Interviewer: The target is bacterial large ribosomal subunit protein uL23: MGREIYLEDVILRPVLSEKTWRGMEEGKYTFEVAADAGKNEIRTAVEGLFGVKVERVWVMNRSGKPRRTRLDRRHGRTRGERRAIVQLAPGHKIDIVG

The starting nanobody, numbered sequentially along its chain, is: QLQLVESGGGLVQAGGSLRLSCTASGQAYTLGWFRQGPGKEREFVASINVLTGSTYYVDSVKGRFTISRDNAKNTLYLQMNSLKSEDTAVYYCAAGSSFRPYEMDHWGKGTRVTVSS

Predicted structure:
Amino acid sequence: MGREIYLEDVILRPVLSEKTWRGMEEGKYTFEVAADAGKNEIRTAVEGLFGVKVERVWVMNRSGKPRRTRLDRRHGRTRGERRAIVQLAPGHKIDIVG
Amino acid sequence: QLQLVESGGGLVQAGGSLRLSCTASGQAYTLGWFRQGPGKEREFVASINVLTGSTYYVDSVKGRFTISRDNAKNTLYLQMNSLKSEDTAVYYCAAGSSFRPYEMDHWGKGTRVTVSS
Repeated sequence: MGREIYLEDVILRPVLSEKTWRGMEEGKYTFEVAADAGKNEIRTAVEGLFGVKVERVWVMNRSGKPRRTRLDRRHGRTRGERRAIVQLAPGHKIDIVG
Repeated sequence: QLQLVESGGGLVQAGGSLRLSCTASGQAYTLGWFRQGPGKEREFVASINVLTGSTYYVDSVKGRFTISRDNAKNTLYLQMNSLKSEDTAVYYCAAGSSFRPYEMDHWGKGTRVTVSS
């Protein structure tokens, strides 16, 4: 009912880059997550969305990029984002290739 | 560049069935169908999460419509059974850049479905 919607409000999309591709070989997956998401919420959402077991979660915030104007610094930043790296238990995978 | 092309619309008798198709090229994490009936706002019909296969439906179509996807053909389907006149609308294929089931960033041109009594 509302549970699946709540999970997608926590885990927004995968983050795909050369680094994150290498991490997937080791069972680590990177997602953009809700700005206020905690580690327990992220674990629960990944386990519920993908049917996997999560061993560890790391979270990080990435600040927006500053714009080049001295008089309007608050308006000169791009939107920051919150990311999480999840380590899956052995034998668990998420097929990120769509 | 994401491209969405619908097909399969037409005239069908009430109680009948119709299957809509959408070819999708490019990356999306949610695919779905919306519709717009005469004089109405565009409304959500169904969506599917590309990675998990989870499906979501508006209540008025539950049990009658089935969303599915064929990865080999890169094609999204909407099987519509037990059609009612209220289902008459232009149906749009849509795609989203997040897992959120109702947020769409890209839209097809639409395919017309008319259900007659």

All structures and binding effects here are computed predictions, not experimental measurements.

Explain what the binder replacement Y56D does to binding.

Designer: It greatly impairs predicted binding. The binder's Tyr56 hydrogen-bonds to the target's Glu8, whereas the aspartate mutant has no reliable pose. Trading a hydrogen-bond donor for a negative charge near a glutamate is a likely cause. The starting design remains the incumbent.

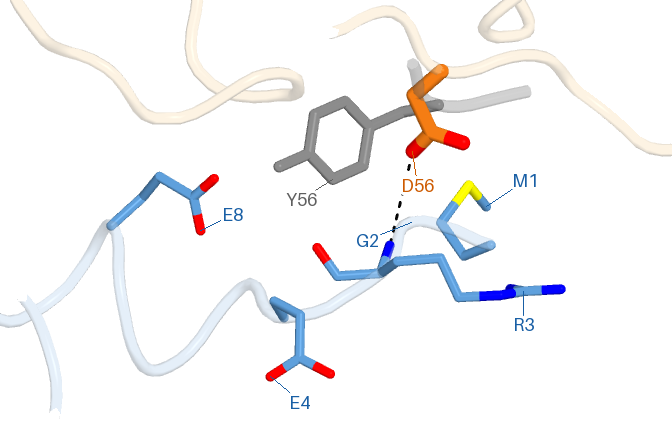
Y56D near target Arg3, Glu4 and Glu8, with the old side chain gray, the new one orange and target residues blue. Only one of the repeated predictions is pictured each time, with dashes for its possible hydrogen bonds; the text goes by what most predictions agree on, which may be fewer bonds.

Interviewer: Does F99Q reduce the binder's affinity?

Designer: Yes, predicted affinity falls sharply. The binder's Phe99 lies against target Glu8, Ile11, Leu12, Arg13, Pro14 and Phe50, and its backbone hydrogen-bonds to that of Leu12. With glutamine, the binder cannot be placed with confidence, perhaps because a polar amide suits this largely hydrophobic patch poorly.

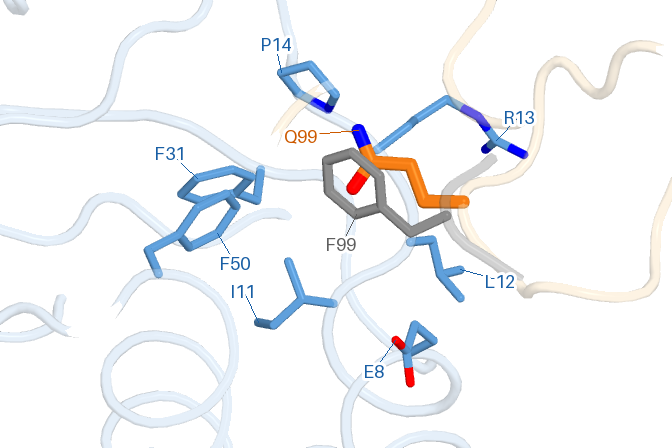
F99Q laid onto the incumbent's pose, near target Ile11, Leu12, Pro14 and Phe50.

Interviewer: True or false: F99M would cost the binder some binding.

Designer: False; it gains predicted binding and becomes the incumbent. Met99 keeps the backbone hydrogen bond and the packing against target Glu8, Ile11, Leu12 and Phe50, but leaves Arg13 and Pro14. Meanwhile, binder Leu51, Tyr56 and Ser98 gain contacts with target Pro14, Tyr6 and Leu12, respectively. A flexible hydrophobic chain may let its neighbours settle closer than a rigid ring does.

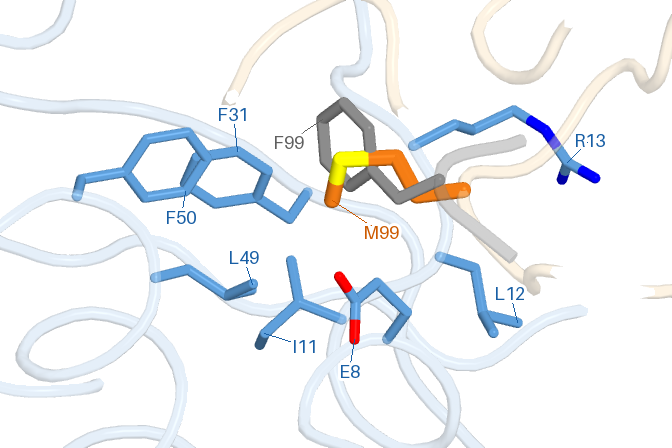
F99M among target Glu8, Ile11, Leu12 and Phe50.

Interviewer: Does the mutant with S98D and P101Y show enhanced affinity over the incumbent?

Designer: No, predicted affinity is greatly diminished. In the incumbent, Ser98 rests on target Leu12 and Pro101 on target Tyr6. The mutant has no dependable pose, and the effects of its two replacements cannot be separated.

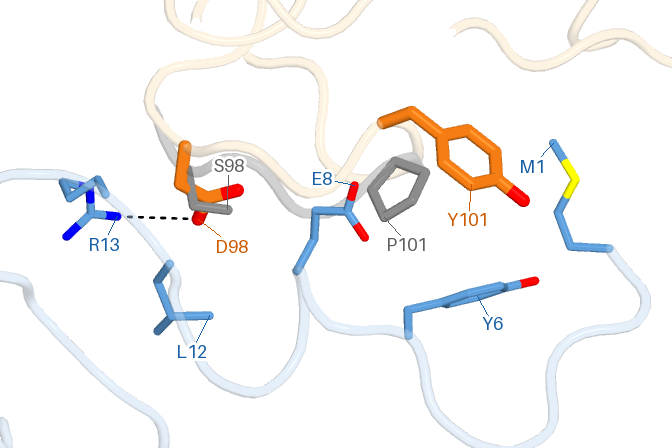
S98D and P101Y near target Tyr6, Glu8 and Leu12.

Interviewer: Is the S98E mutant better, worse or the same as the incumbent?

Designer: About the same in predicted binding, so serine stays. Glu98 preserves the contact with target Leu12 but brings its charge near target Glu32. Any benefit from the longer chain may be offset by repulsion.

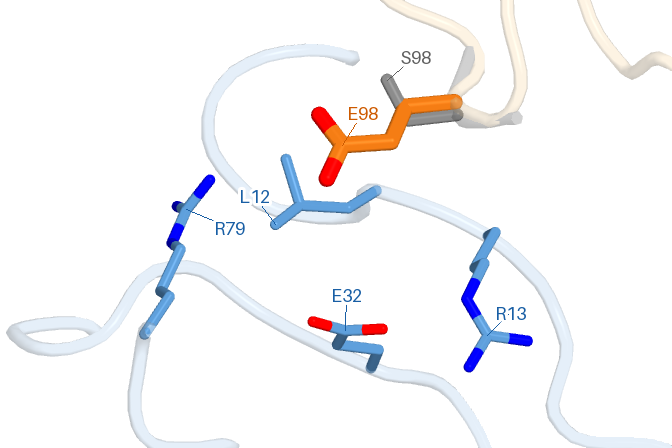
S98E near target Leu12, Arg13 and Glu32.

Interviewer: Explain what Y102M does to binding.

Designer: It enhances predicted binding and joins F99M in the incumbent. The binder's Tyr102 packs against target Tyr6 and hydrogen-bonds to it, while Met102 only grazes that residue. These contacts do not explain the gain.

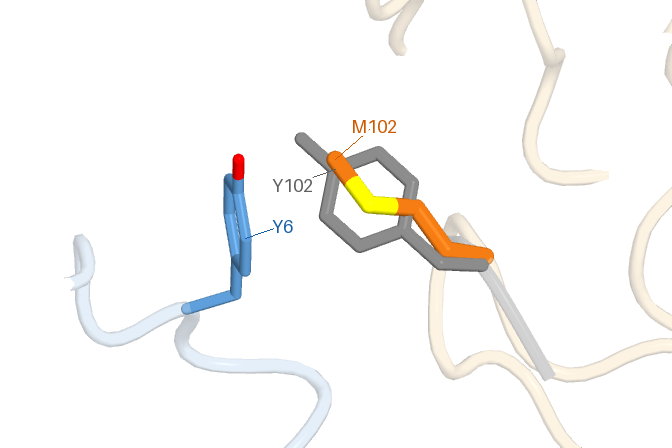
Y102M beside target Tyr6.

Interviewer: Does Y56L reduce affinity for the target?

Designer: Yes, modelled affinity drops steeply. The binder's Tyr56 leans on target Tyr6 and hydrogen-bonds to target Glu8; leucine loses the bond and hardly reaches Tyr6. Since aspartate also fares badly, this position probably needs tyrosine's reach and hydroxyl.

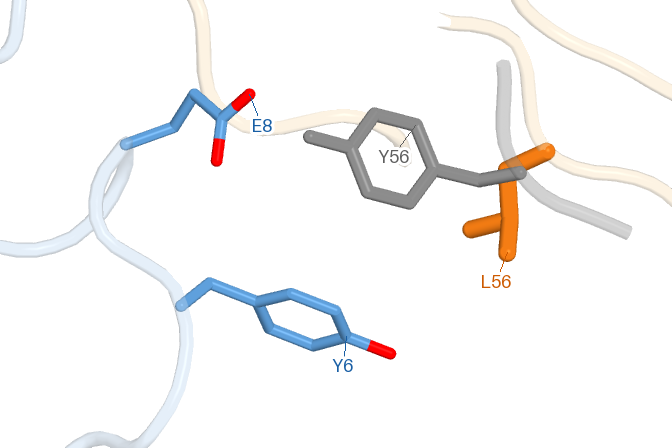
Y56L near target Tyr6 and Glu8.

Interviewer: True or false: M99F, restoring the phenylalanine, would cost some binding.

Designer: True, much of the predicted binding is lost. Phe99 keeps methionine's contacts and adds target Arg13, Pro14 and Phe31. Elsewhere, though, binder Asn49 loses its hydrogen bond to target Glu8, and binder Leu51 and Thr52 part from target Phe50 and Leu49, respectively. The ring seems to make its extra contacts at its neighbours' expense.

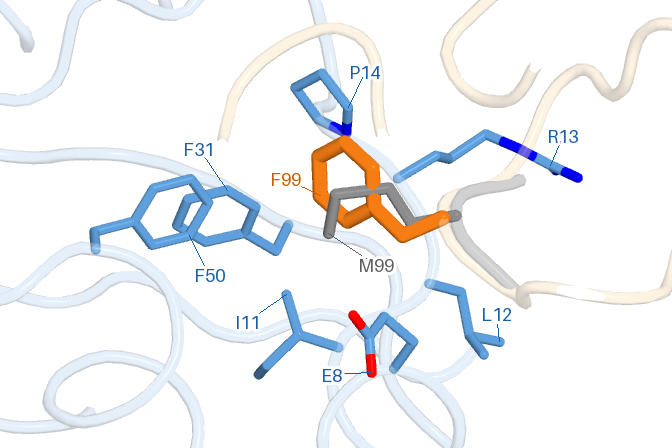
M99F among target Leu12, Arg13, Pro14, Phe31 and Phe50.

Interviewer: Does the mutant with S98T and P101R show enhanced affinity over the incumbent?

Designer: Yes, predicted affinity is enhanced, and both replacements are carried forward. Thr98 sits on target Leu12 as serine does. Arg101 keeps proline's contact with target Tyr6 and adds packing and a salt bridge with target Glu8. The binder gives up the hydrogen bonds from Asn49 to target Glu8 and from Ser97 to target Arg13, along with Tyr56's packing on target Tyr6. The new charge pair is a plausible contributor, but neither replacement is tested alone.

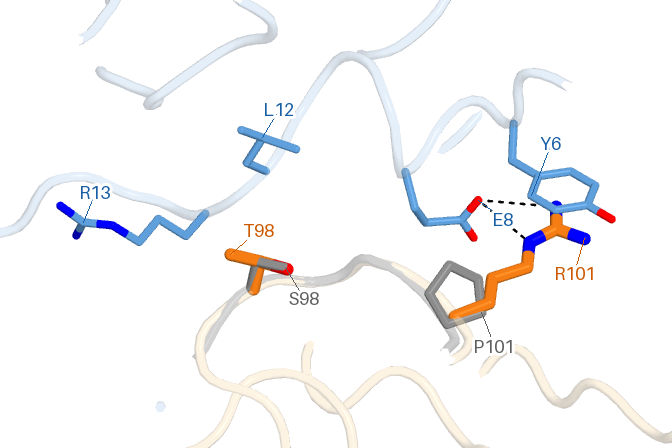
S98T and P101R near target Tyr6, Glu8, Leu12 and Arg13.

Interviewer: Is the Y29S mutant better, worse or the same for binding?

Designer: Far worse, by prediction. The binder's Tyr29 covers Arg13 and Pro14 on a target strand, and serine scarcely reaches either. Binder Met99 also loses contact with target Phe50. Serine retains a hydroxyl, which suggests that the ring's size and surface matter here.

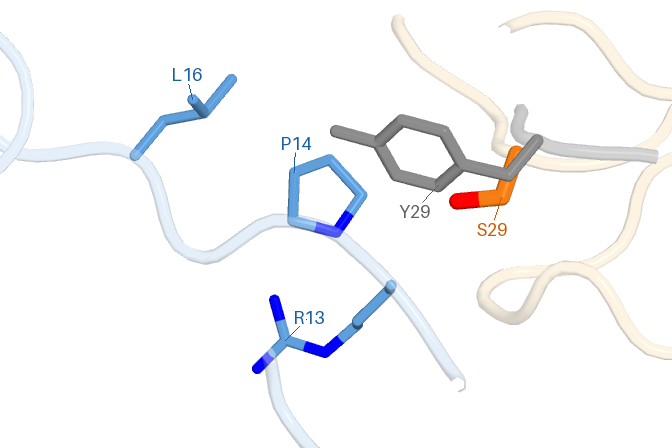
Y29S near target Arg13, Pro14 and Leu16.

Interviewer: Explain what T98W does to binding.

Designer: It severely impairs predicted binding. The binder's Thr98 fits against target Leu12, but the tryptophan mutant has no trustworthy pose. Glutamate is tolerated at this position, so the trouble may be the broad, rigid ring more than length alone.

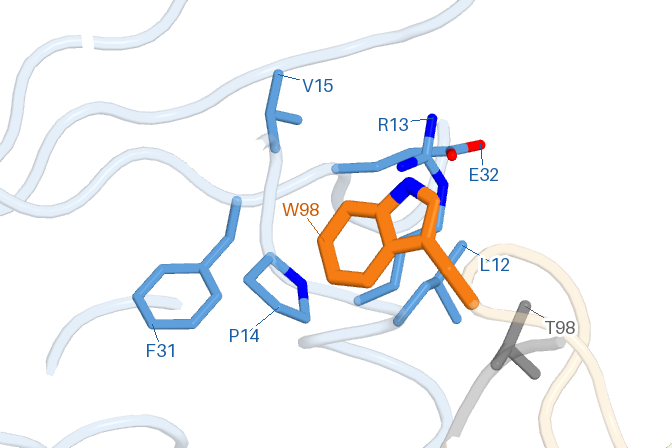
T98W laid onto the incumbent's pose, near target Leu12, Arg13, Phe31 and Glu32.

Interviewer: Does T52L reduce the binder's affinity?

Designer: No, predicted affinity seems steady, and the incumbent keeps threonine. Either side chain rests on Leu49 and Phe50 in a target helix, although the mutant's Met99 loses its contact with Phe50. Extra hydrophobic surface brings no apparent net benefit.

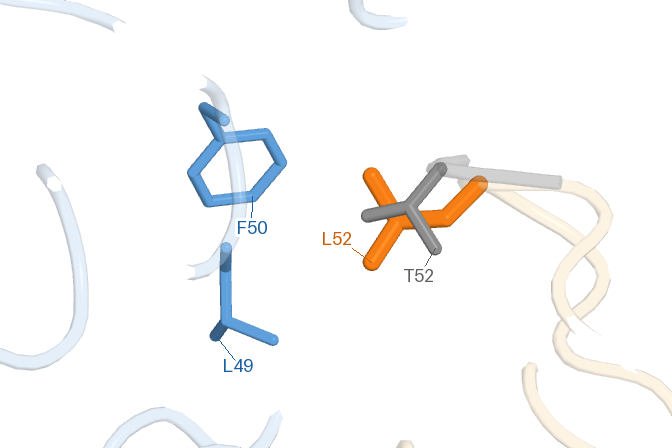
T52L beside target Leu49 and Phe50.

Interviewer: True or false: T98G would cost the binder some binding.

Designer: True, predicted binding is lost. Threonine's packing against target Leu12 gives way to glancing contact with Leu12 and Arg13. Binder Ser97 regains its backbone hydrogen bond to Arg13, but binder Tyr29 stops packing on that residue. Removing the side chain probably sacrifices useful contact and may loosen the loop.

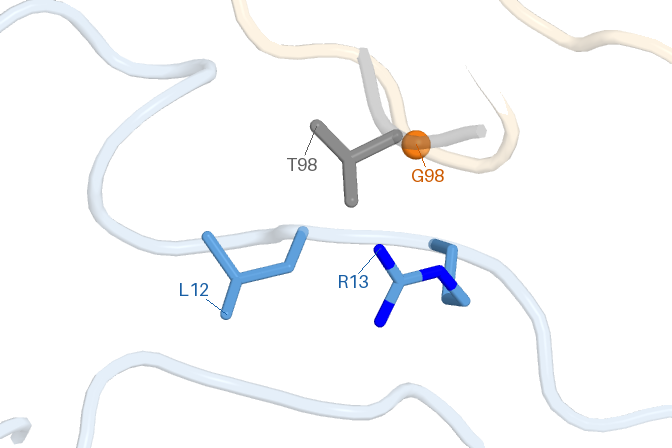
T98G near target Leu12 and Arg13.

Interviewer: Does the mutant with Q27N and T98W show enhanced affinity over the incumbent?

Designer: No, expected affinity is much diminished. The incumbent's Gln27 has no consistent target contact, while its Thr98 lies on target Leu12; the mutant cannot be reliably placed. T98W alone is enough for a large loss, and Q27N does not rescue it.

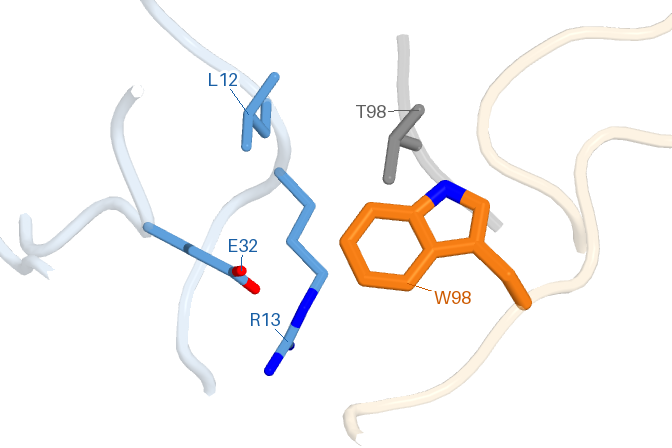
T98W in the double mutant, laid onto the incumbent's pose near target Leu12, Arg13 and Glu32.

Interviewer: Is the R100S mutant better, worse or the same as the incumbent?

Designer: Worse in predicted binding. The binder's Arg100 forms a salt bridge with target Asp9 and lies against target Leu12, while serine merely brushes Glu8 and Asp9. Those interactions apparently outweigh any repulsion from the target's nearby Arg3.

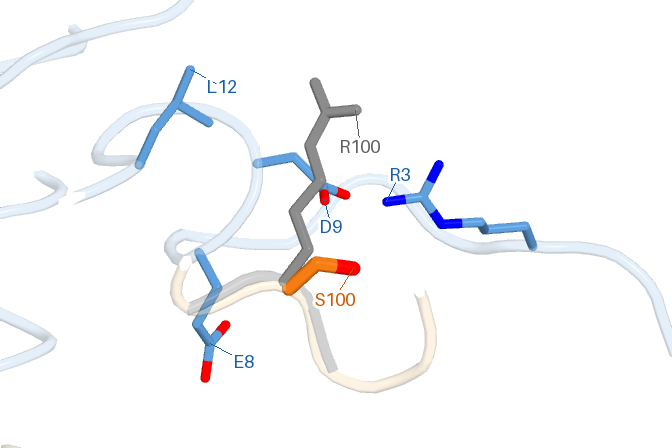
R100S near target Arg3, Glu8, Asp9 and Leu12.

Interviewer: Explain what L51D does to binding.

Designer: It strongly impairs modelled binding. The binder's Leu51 nestles among target Pro14, Phe50 and Ile96, and with aspartate no convincing pose emerges. Stripping water from a carboxylate to place it among nonpolar side chains is likely to be costly.

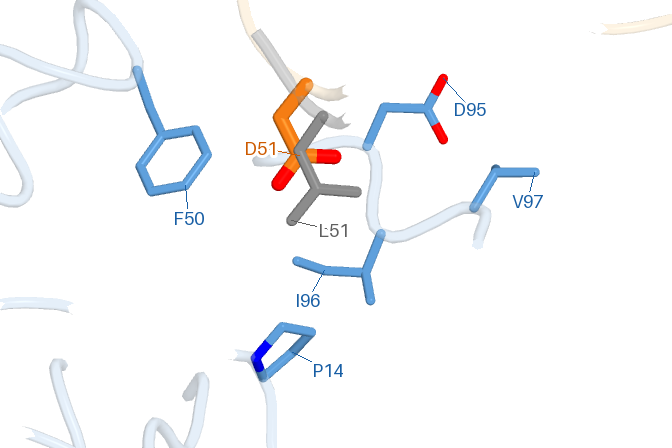
L51D laid onto the incumbent's pose, near target Pro14, Phe50, Asp95 and Ile96.

Interviewer: Does T52M reduce affinity for the target?

Designer: Yes, predicted affinity decreases. Like threonine, Met52 touches target Leu49 and Phe50, while binder Met99 loses its contact with Phe50. T52L shows the same pattern without a penalty, so the contacts leave this decline unexplained.

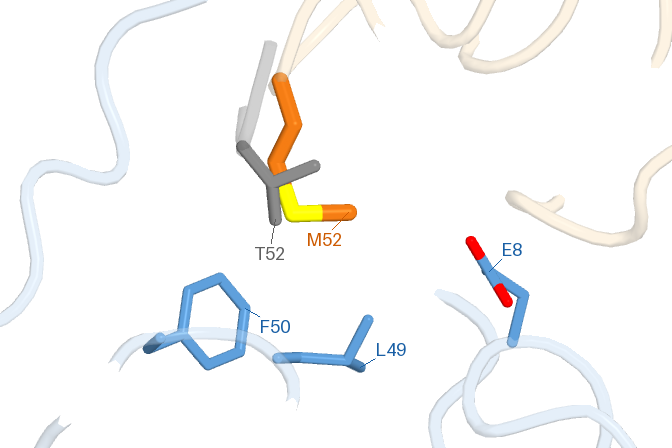
T52M near target Glu8, Leu49 and Phe50.

Interviewer: Which design ranks best overall?

Designer: The one carrying S98T, F99M, P101R and Y102M. It has a confidently modelled interface and is predicted to bind far better than the starting design: QLQLVESGGGLVQAGGSLRLSCTASGQAYTLGWFRQGPGKEREFVASINVLTGSTYYVDSVKGRFTISRDNAKNTLYLQMNSLKSEDTAVYYCAAGSTMRRMEMDHWGKGTRVTVSS

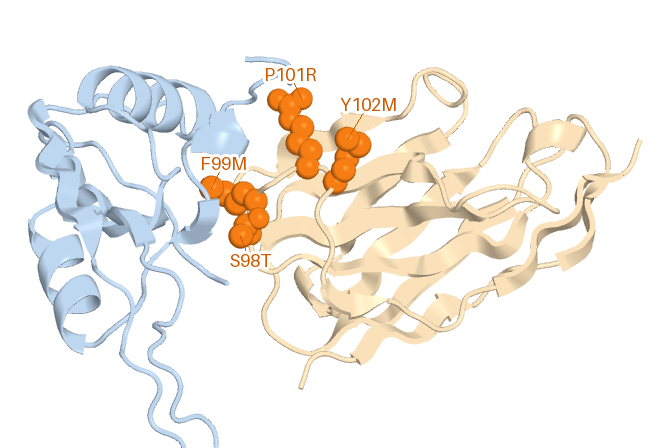
The whole final complex, with the target pale blue, the binder pale orange and the side chains that differ from the start as orange spheres.

Interviewer: What does this target want from a binder?

Designer: The predictions favor hydrophobic packing around the target's Leu12, Pro14 and Phe50, with polar partners for its Glu8 and Asp9. On the binder, the packing comes from an aromatic Tyr29, a nonpolar Leu51 and a flexible Met99, whose backbone also bonds to target Leu12. Binder Tyr56 and Arg101 engage Glu8, and Arg100 pairs with Asp9, though Arg101 is only assessed together with Thr98.

A small side chain such as threonine suits binder position 98, threonine or leucine suits 52, and methionine is preferred to tyrosine at 102 despite making little contact. The predictions argue against aspartate at 51, aspartate or leucine at 56, glutamine or phenylalanine at 99, tryptophan or glycine at 98, methionine at 52, and shortening Tyr29 or Arg100 to serine.